The target is the bacterial biotin carboxyl carrier protein of acetyl-CoA carboxylase.

Target sequence: MVVPEDEAAQNASLIKSPMVGTFYRSPTPDAPPFIQVGSIVQPDTIVCILEAMKVMNEIKAGLHGKVTEILAENASPVEFGQPLFRLGPV

Starting nanobody, numbered sequentially along the chain: QVQLVESGGGLVQAGGSLRLACIASGRTSSIFVMAWFRQAPGKEREFVAAILWGSGSTYYGESVKGRFTISRDNAKNTVYLQMNRLKPEDTAVYFCAAVVRTGETYSVSDLTTFWGQGTQVTVSS

Computed backbone of the complex, before any changes:
């Protein structure tokens, strides 16, 4: 039985929330999202905003990769360490 | 509680440039994003550009990327849209928007957008 190498890499290629807050995918409610499935990100790419205590925090990807999945719901609360995006190979 | 006034619209030939301005007044300390949208006759309102008030980071719609630049003057509570290489399809009413949080500290999704009256931009061929 071969354990898929993607399983370990998949867990290592998550963009996780660095804080408790409300997750926003776009700079305004009416704007398109910062990134979507298929987007290529660099470590400095802004991927979302996390809002806490009226402070808006731009969150960087921190990794290079291609977005394969969006794991949090827009305008919903997220917790520290909660997966927000999954990245795969470019 | 935020009032937005646009200016700078007008008639311009294709290939030309215009600079729009939007002055914010009222309870401006609660603004965290300012943006431009546009609406052409018979079309849905389209996102043009946004600037995060704290960081100054900018974002653009695909149809204007590379041609339009959003900027701000913190001292005047003013955001600008520099529009270069204008095309007839840029013809629209351009609206300034300010996004503020209006709910309680721990409330979710309490974002309110305030809109200006719009300024007409017409690009002739």
């Amino acid at each position: 039985m071969v354990v898929p190498e993607d399983e370990a890499a998949q867990n290592a290629s998550l963009i996780k929330s660095p804080m408790v807050g409300t997750f926003y995918r776009s700079p305004t409610p009416d704007a398109p999202p910062f990134i979507q499935v298929g987007s290529i990100v660099q470590p400095d790419t802004i991927v979302c905003i996390l809002e806490a205590m009226k402070v808006m925090n731009e969150i960087k990807a921190g990794l290079h990769g291609k977005v394969t999945e969006i794991l949090a719901e827009n305008a919903s609360p997220v917790e520290f360490g909660q997966p927000l995006f999954r990245l795969g190979p470019v | 509680q935020v009032q937005l006034v646009e200016s700078g619209g007008g008639l311009v030939q294709a290939g030309g440039s215009l600079r729009l301005a939007c002055i914010a007044s009222g309870r401006t300390s609660s603004i965290f994003v300012m943006a431009w949208f546009r609406q052409a006759p018979g079309k849905e309102r389209e996102f043009v550009a946004a600037i995060l008030w704290g960081s100054g980071s900018t974002y653009y719609g695909e149809s204007v990327k590379g041609r339009f630049t959003i900027s701000r003057d913190n001292a005047k509570n003013t955001v600008y849209l520099q529009m270069n290489r204008l095309k007839p399809e840029d013809t629209a009413v351009y609206f300034c928007a300010a996004v503020v949080r209006t709910g309680e500290t721990y409330s979710v999704s309490d974002l309110t957008t305030f809109w200006g009256q719009g300024t007409q931009v017409t690009v002739s061929s």

All structures and changes in binding described here were predicted by computation, and none was measured.

## Mutant 1: G103F

G103F was predicted to be neutral, so the starting nanobody remained the baseline. Gly103, in the binder's CDR3, had no consistent contact with the target, and neither did the phenylalanine. A large aromatic ring probably offers little without a surface to lie against.

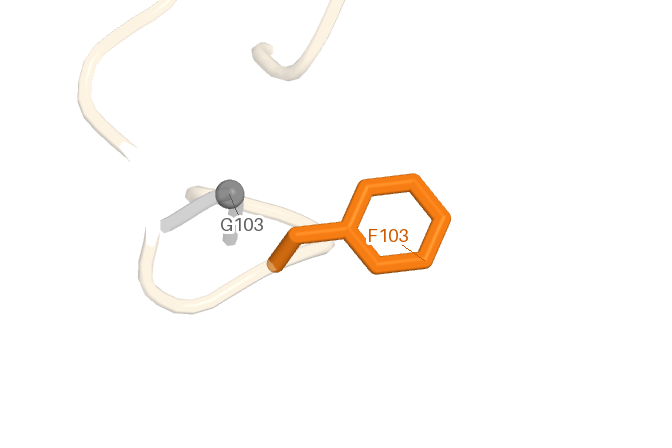
G103F, with no target residue near enough to draw; close-ups show the old side chain in gray, the new one in orange and target residues in blue. The close-ups each come from a single predicted structure, whose polar contacts are dashed; some don't hold up in repeat predictions, and the text doesn't count them.

## Mutant 2: A50L

A50L, in CDR2, gave a predicted loss and was dropped. Ala50 had rested against the target's Pro27, whereas the leucine mutant could not be placed reliably on the target. The alanine's methyl group may already have filled the space beside the proline ring.

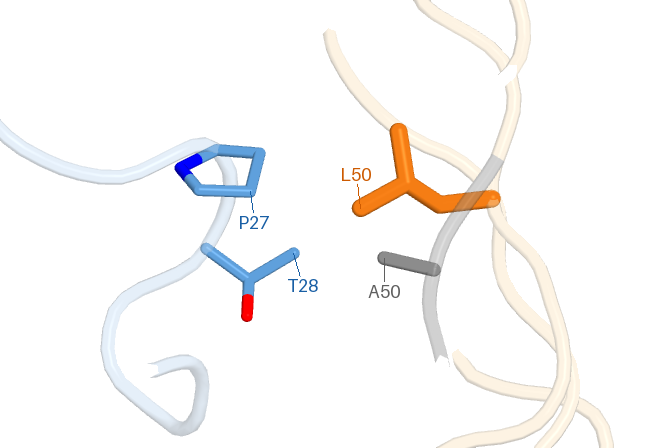
A50L beside target residues Pro27 and Thr28.

## Mutant 3: A50M

A50M was expected to hurt, and the baseline kept its alanine. The contact with target Pro27 again gave way to an uncertain binding arrangement. Methionine is unbranched and more flexible than leucine, so the two results together suggest that size was the obstacle, more than shape.

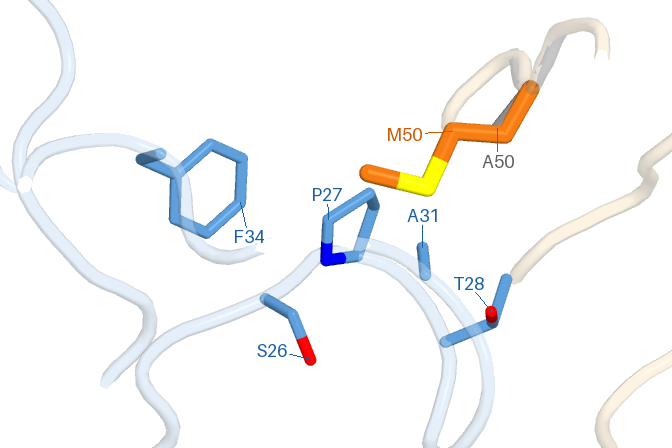
A50M superimposed on the baseline complex, with target Ser26, Pro27, Thr28, Ala31 and Phe34.

## Mutant 4: A35E

Predicted affinity was lower with A35E, which was not kept. Ala35, in CDR1, had only grazed the target's Thr28, and the mutant had no dependable modelled position. A glutamate here may have been both crowded and poorly solvated, with the target's Asp30 adding a like charge nearby.

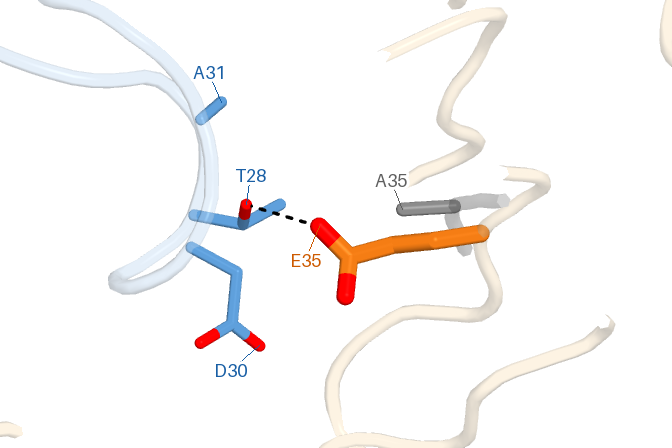
A35E near target Thr28, Asp30 and Ala31.

## Mutant 5: L111G/T113L

The CDR3 double mutant L111G/T113L was less likely to bind, by the model, and was set aside. Leu111 had nestled against the target's Tyr24 and Pro29, while Thr113 had brushed Pro29 and Asp30. The mutant's placement was uncertain. Stripping a hydrophobic side chain away from the tyrosine and proline rings is a plausible cause, but the effects of the two mutations could not be separated.

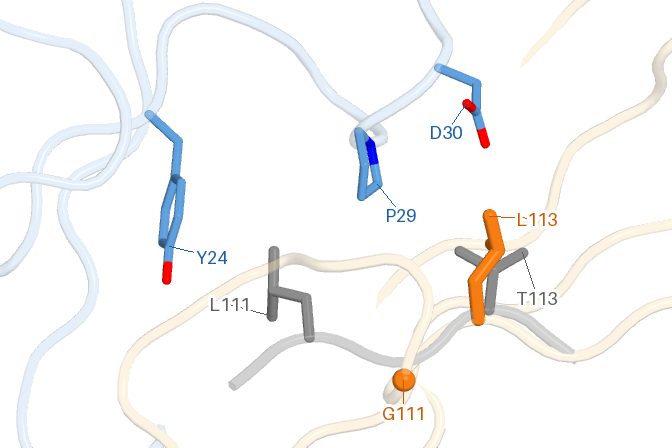
L111G/T113L superimposed on the baseline complex, with target Tyr24, Pro29 and Asp30.

## Mutant 6: V33I

V33I was predicted to be deleterious, leaving the baseline unchanged. Val33, in CDR1, had sat against the target's Pro27 and Thr28, but no reliable complex emerged with isoleucine. Both side chains are hydrophobic and beta-branched, and they differ by only one carbon, which hints at a very close fit against this target loop.

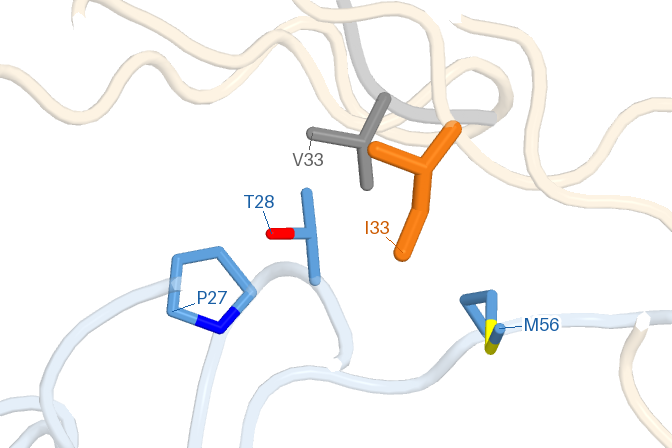
V33I with target Pro27, Thr28 and Met56.

## Mutant 7: V108P

V108P produced a predicted gain and became the baseline. Val108, in CDR3, had only skimmed the target's Thr22, Ala75 and Pro77, whereas the proline settled against Thr22 and Ala75. Elsewhere in the loop, the binder's Glu104 formed a salt bridge with target Lys54. Proline offers a compact nonpolar ring and restricts the backbone, so it may have helped both by fitting the surface and by shaping CDR3.

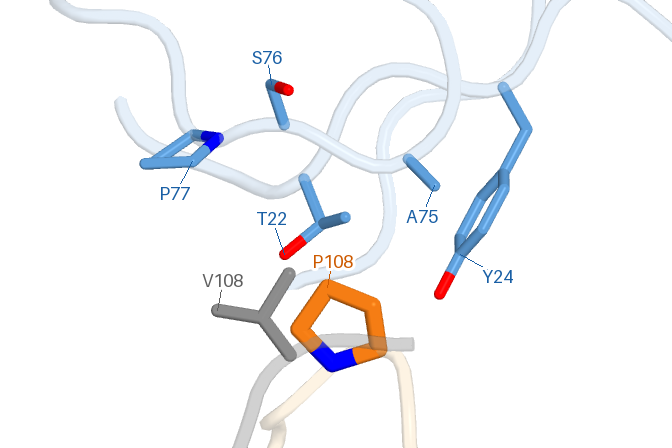
V108P among target Thr22, Tyr24, Ala75, Ser76 and Pro77.

## Mutant 8: S55W

With S55W, predicted affinity fell, and the V108P baseline stood. Ser55, in CDR2, had made a hydrogen bond to the target's Glu58. Tryptophan gave up that bond for a glancing contact with target Met56, and the salt bridge from binder Glu104 to target Lys54 also disappeared. The bulky ring apparently found too little surface to make up for what it disturbed.

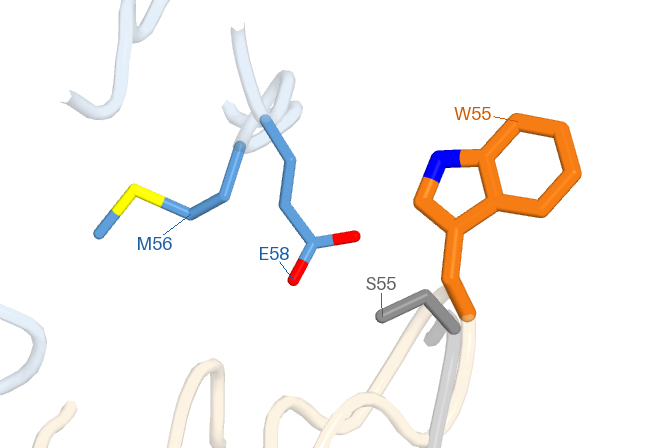
S55W near target Met56 and Glu58.

## Mutant 9: L52E/S57N

L52E/S57N, both in CDR2, brought a large predicted loss and was discarded. Leu52 had lain against the target's Ile49 and Glu58, and Ser57 had donated a hydrogen bond to Glu58. The mutant could not be positioned with confidence. Glutamate at 52 would put a negative charge beside a hydrophobic residue and another carboxylate, though the longer asparagine at 57 may also have upset the hydrogen bonding.

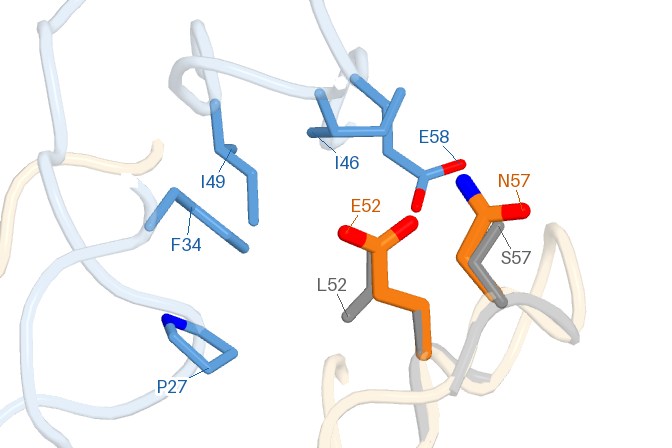
L52E/S57N superimposed on the baseline complex, with target Pro27, Phe34, Ile46, Ile49 and Glu58.

## Mutant 10: L52V/R101K

L52V/R101K was expected to hurt binding and was not carried forward. Unlike leucine, the shorter Val52 no longer reached the target's Ile49, though it still touched Glu58. In CDR3, Lys101 preserved the arginine's salt bridge to target Glu51 and leaned against that residue, but lost the contact with target Lys54. Each mutation conserved the chemistry while giving up some surface, and either could have contributed.

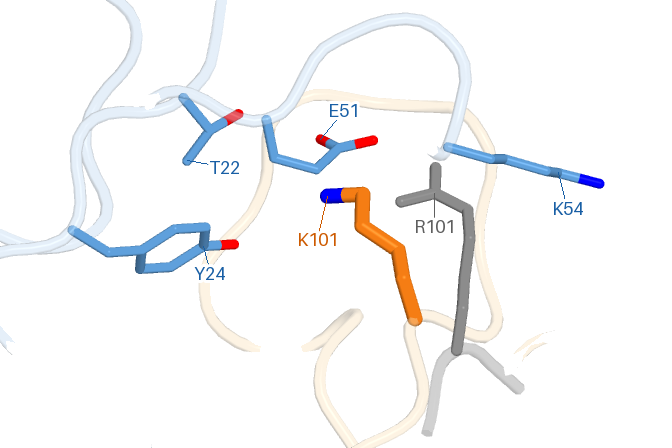
R101K, from L52V/R101K, with target Thr22, Tyr24, Glu51 and Lys54.

## Mutant 11: Y106L

Y106L left predicted affinity about the same, so the baseline retained Tyr106. Tyrosine and leucine at this CDR3 position both lay against the target's Met53, suggesting that the contact needed nonpolar surface more than a ring or hydroxyl. The salt bridge between binder Glu104 and target Lys54 was lost without evident cost.

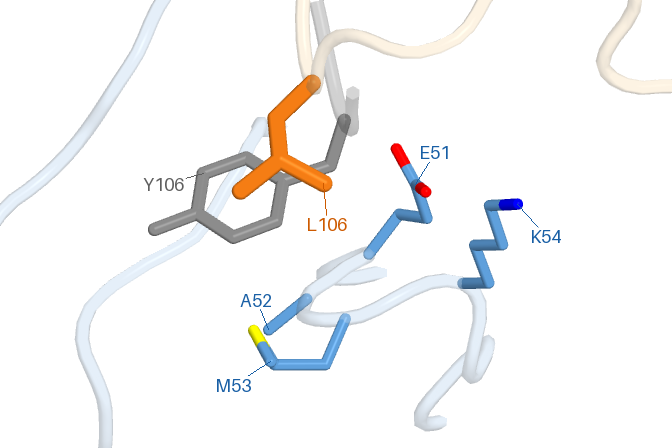
Y106L beside target Glu51, Ala52, Met53 and Lys54.

## Mutant 12: L52K/P108H

By the model, L52K/P108H was much less likely to bind, and it was dropped. Leu52 had contacted the target's Ile49 and Glu58, and Pro108 its Thr22 and Ala75, but the mutant had no trustworthy placement. Although lysine might in principle pair with Glu58, it would also bring a charge up against Ile49. Every mutant that replaced Leu52 had fared worse, which suggests that leucine suited the site, but each carried a second mutation that could share the blame.

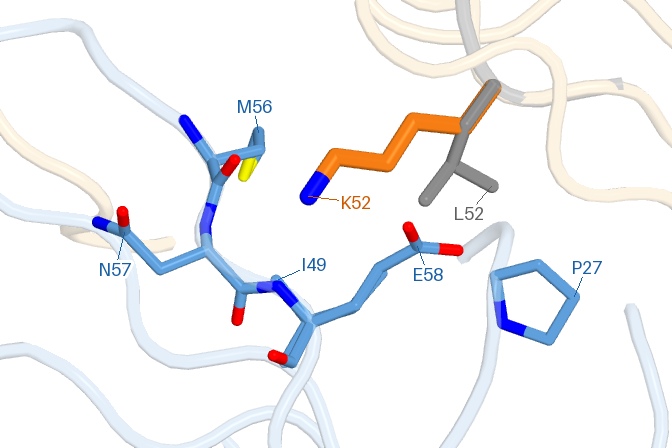
L52K, from L52K/P108H, superimposed on the baseline complex with target Pro27, Ile49, Met56, Asn57 and Glu58.

## Mutant 13: F32I/S55G

F32I/S55G made no clear predicted difference and was not adopted. In CDR1, Phe32 had touched the target's Lys54 and Met56, while isoleucine reached only Met56. Gly55 lost the serine's hydrogen bond to target Glu58. The binder's Val33, Leu52 and Glu104 also lost their contacts with target Pro27, Glu58 and Lys54, respectively.

These losses do not explain the unchanged outcome. Unless the two mutations offset each other, the Ser55 bond was dispensable, and the earlier predicted loss with S55W may have owed more to bulk.

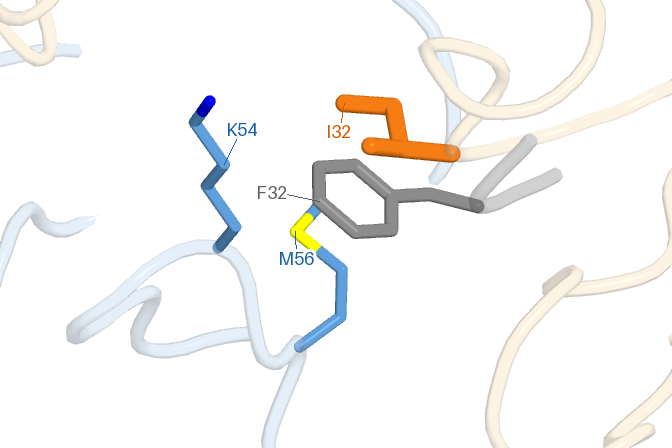
F32I, from F32I/S55G, with target Lys54 and Met56.

## Mutant 14: V33F

V33F was predicted to be strongly deleterious, and valine stayed. Its fit against the target's Pro27 and Thr28 was replaced by an unresolved binding arrangement. Isoleucine had already been unfavorable here and the larger phenylalanine was more so, as would be expected if the site had little room to spare.

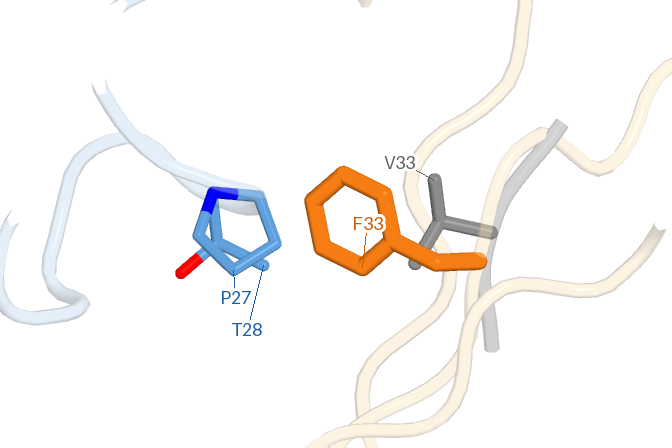
V33F beside target Pro27 and Thr28.

## Mutant 15: R101A/P108T

R101A/P108T was neutral in the prediction, and the V108P baseline was retained. Ala101 still touched the target's Lys54 but could not form the arginine's salt bridge to Glu51. Thr108 made only light contact with target Thr22, where proline had fitted against Thr22 and Ala75. The bridge from binder Glu104 to target Lys54 went too.

The contacts do not account for this tolerance. It cautions against assuming that a salt bridge is essential, since the cost of removing water from two charges can cancel much of their attraction.

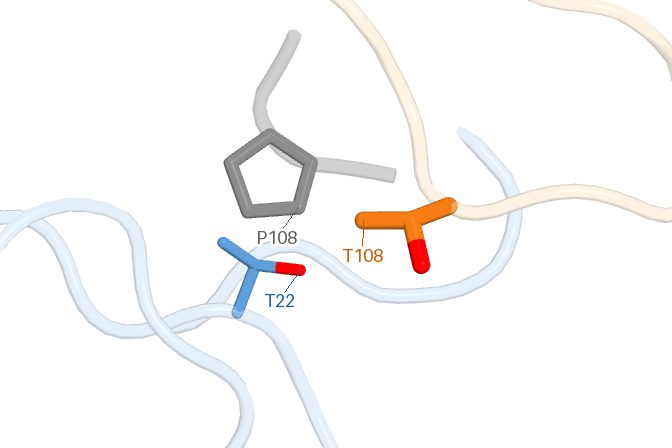
P108T, from R101A/P108T, near target Thr22, with the baseline binder superimposed on the mutant complex.

## Mutant 16: S107P

S107P was expected to help, and it joined V108P in the baseline. Ser107, in CDR3, had made no lasting contact with the target, whereas the proline rested against its Pro77. The binder's Val33 lost its contact with target Pro27. The added nonpolar contact may have contributed, and consecutive prolines may have held the loop in a shape that cost less freedom to bind.

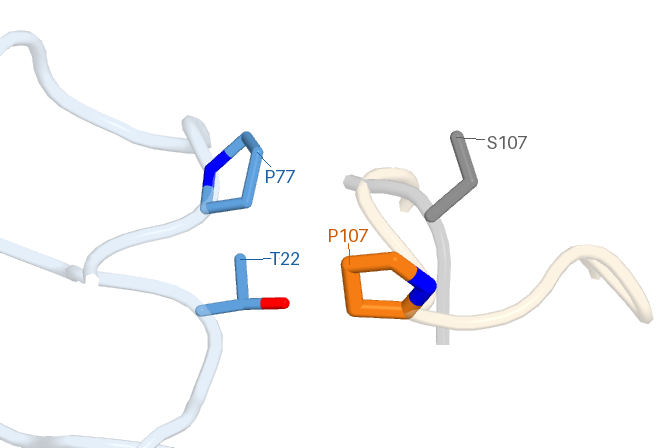
S107P with target Thr22 and Pro77, the earlier binder being superimposed on the mutant complex.

## Mutant 17: L111S

Predicted affinity was far lower for L111S, so Leu111 stayed in the baseline. The leucine had lain against the target's Tyr24, and with serine the model found no convincing complex. A small polar side chain cannot cover an aromatic ring as leucine does. This single mutation supported the inference from L111G/T113L that position 111 served as a hydrophobic anchor.

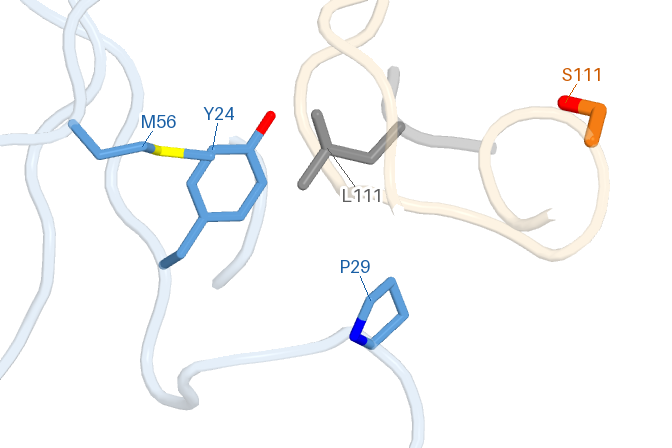
L111S superimposed on the baseline complex, with target Tyr24, Pro29 and Met56.

## Mutant 18: F32L/T102I

F32L/T102I was predicted to be beneficial, and both mutations entered the baseline alongside the two prolines. Phe32 had touched the target's Glu51, Lys54 and Met56, and leucine kept the contacts with Lys54 and Met56. At position 102 in CDR3, neither threonine nor isoleucine consistently met the target.

No new contact explained the predicted gain. Leucine may have fitted more comfortably, or isoleucine may have influenced the loop, but neither was tested alone.

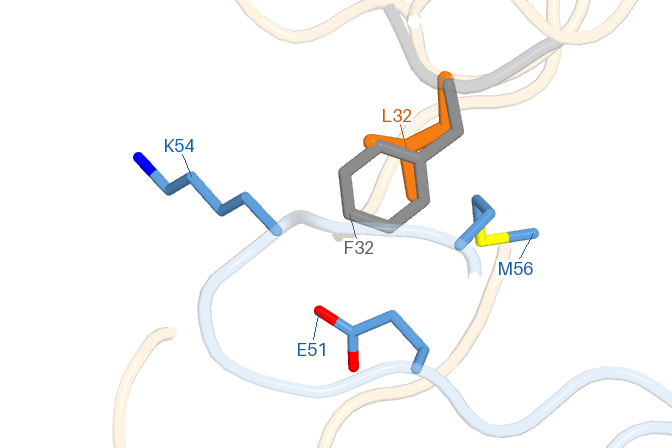
F32L, from F32L/T102I, with target Glu51, Lys54 and Met56.

## Mutant 19: E104D

E104D had essentially no predicted effect and was not kept. In this baseline, Glu104 of CDR3 had no stable contact with the target, while the shorter aspartate formed a salt bridge with its Lys54. A bridge at this position had come and gone across several mutants without tracking the outcome, so it probably added little.

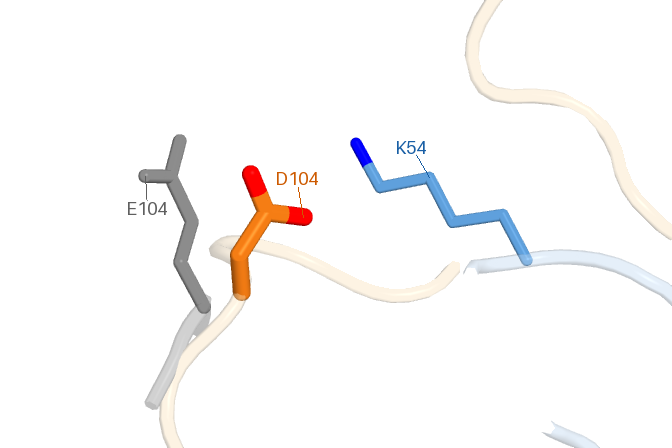
E104D near target Lys54.

## What the target wants from a binder

The best design was F32L/T102I/S107P/V108P, with a predicted affinity far higher than that of the starting nanobody. Its modelled interface was only moderately certain.

Final sequence: QVQLVESGGGLVQAGGSLRLACIASGRTSSILVMAWFRQAPGKEREFVAAILWGSGSTYYGESVKGRFTISRDNAKNTVYLQMNRLKPEDTAVYFCAAVVRIGETYPPSDLTTFWGQGTQVTVSS

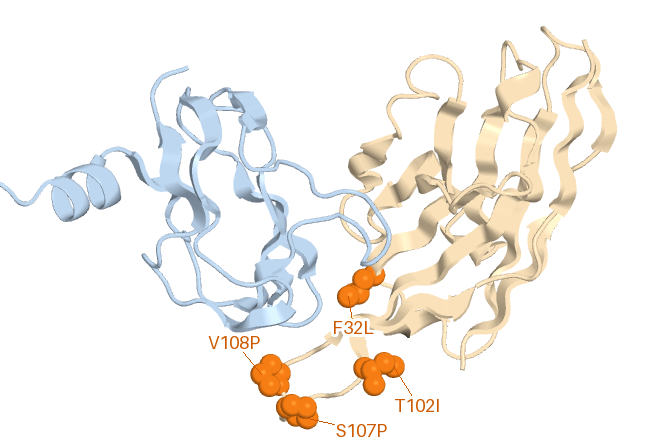
The final complex, with the target in pale blue, the binder in pale orange and the side chains that differ from the start as orange spheres.

The predictions favored a close fit around the target loop from Pro27 to Pro32. In the final model, the binder's Ala50 and Tyr59 met Pro27, Val99 met Thr28 and Pro29, and framework Phe47 covered Ala31 and Pro32. Target Asp30 lay against framework Phe37 and Trp115 and formed a salt bridge with Arg45. Of these binder positions, only 50 was varied. The model preferred small residues beside this loop: alanine at 35 and 50, and valine at 33.

On either side, the predictions favored medium-sized hydrophobic side chains. The clearest case was the binder's Leu111, against target Tyr24 and Pro29. Leu52, against Ile49 and Glu58, and Leu32, against Lys54 and Met56, were supported only by double mutants. Target Glu58 accepted hydrogen bonds from binder Ser57 and Tyr59, and Glu51 paired with Arg101, although that salt bridge appeared dispensable.

In CDR3, prolines at 107 and 108 each brought a predicted gain. Their contacts were not prominent in the final model, so loop shape may have been their main contribution.

The predictions argued against larger side chains at binder positions 33 and 50, glutamate at 35, tryptophan at 55, a small or polar residue at 111 and, less certainly, a charge at 52. They offered no reward for an aromatic ring out of the target's reach at 103, or for an added salt bridge at 104.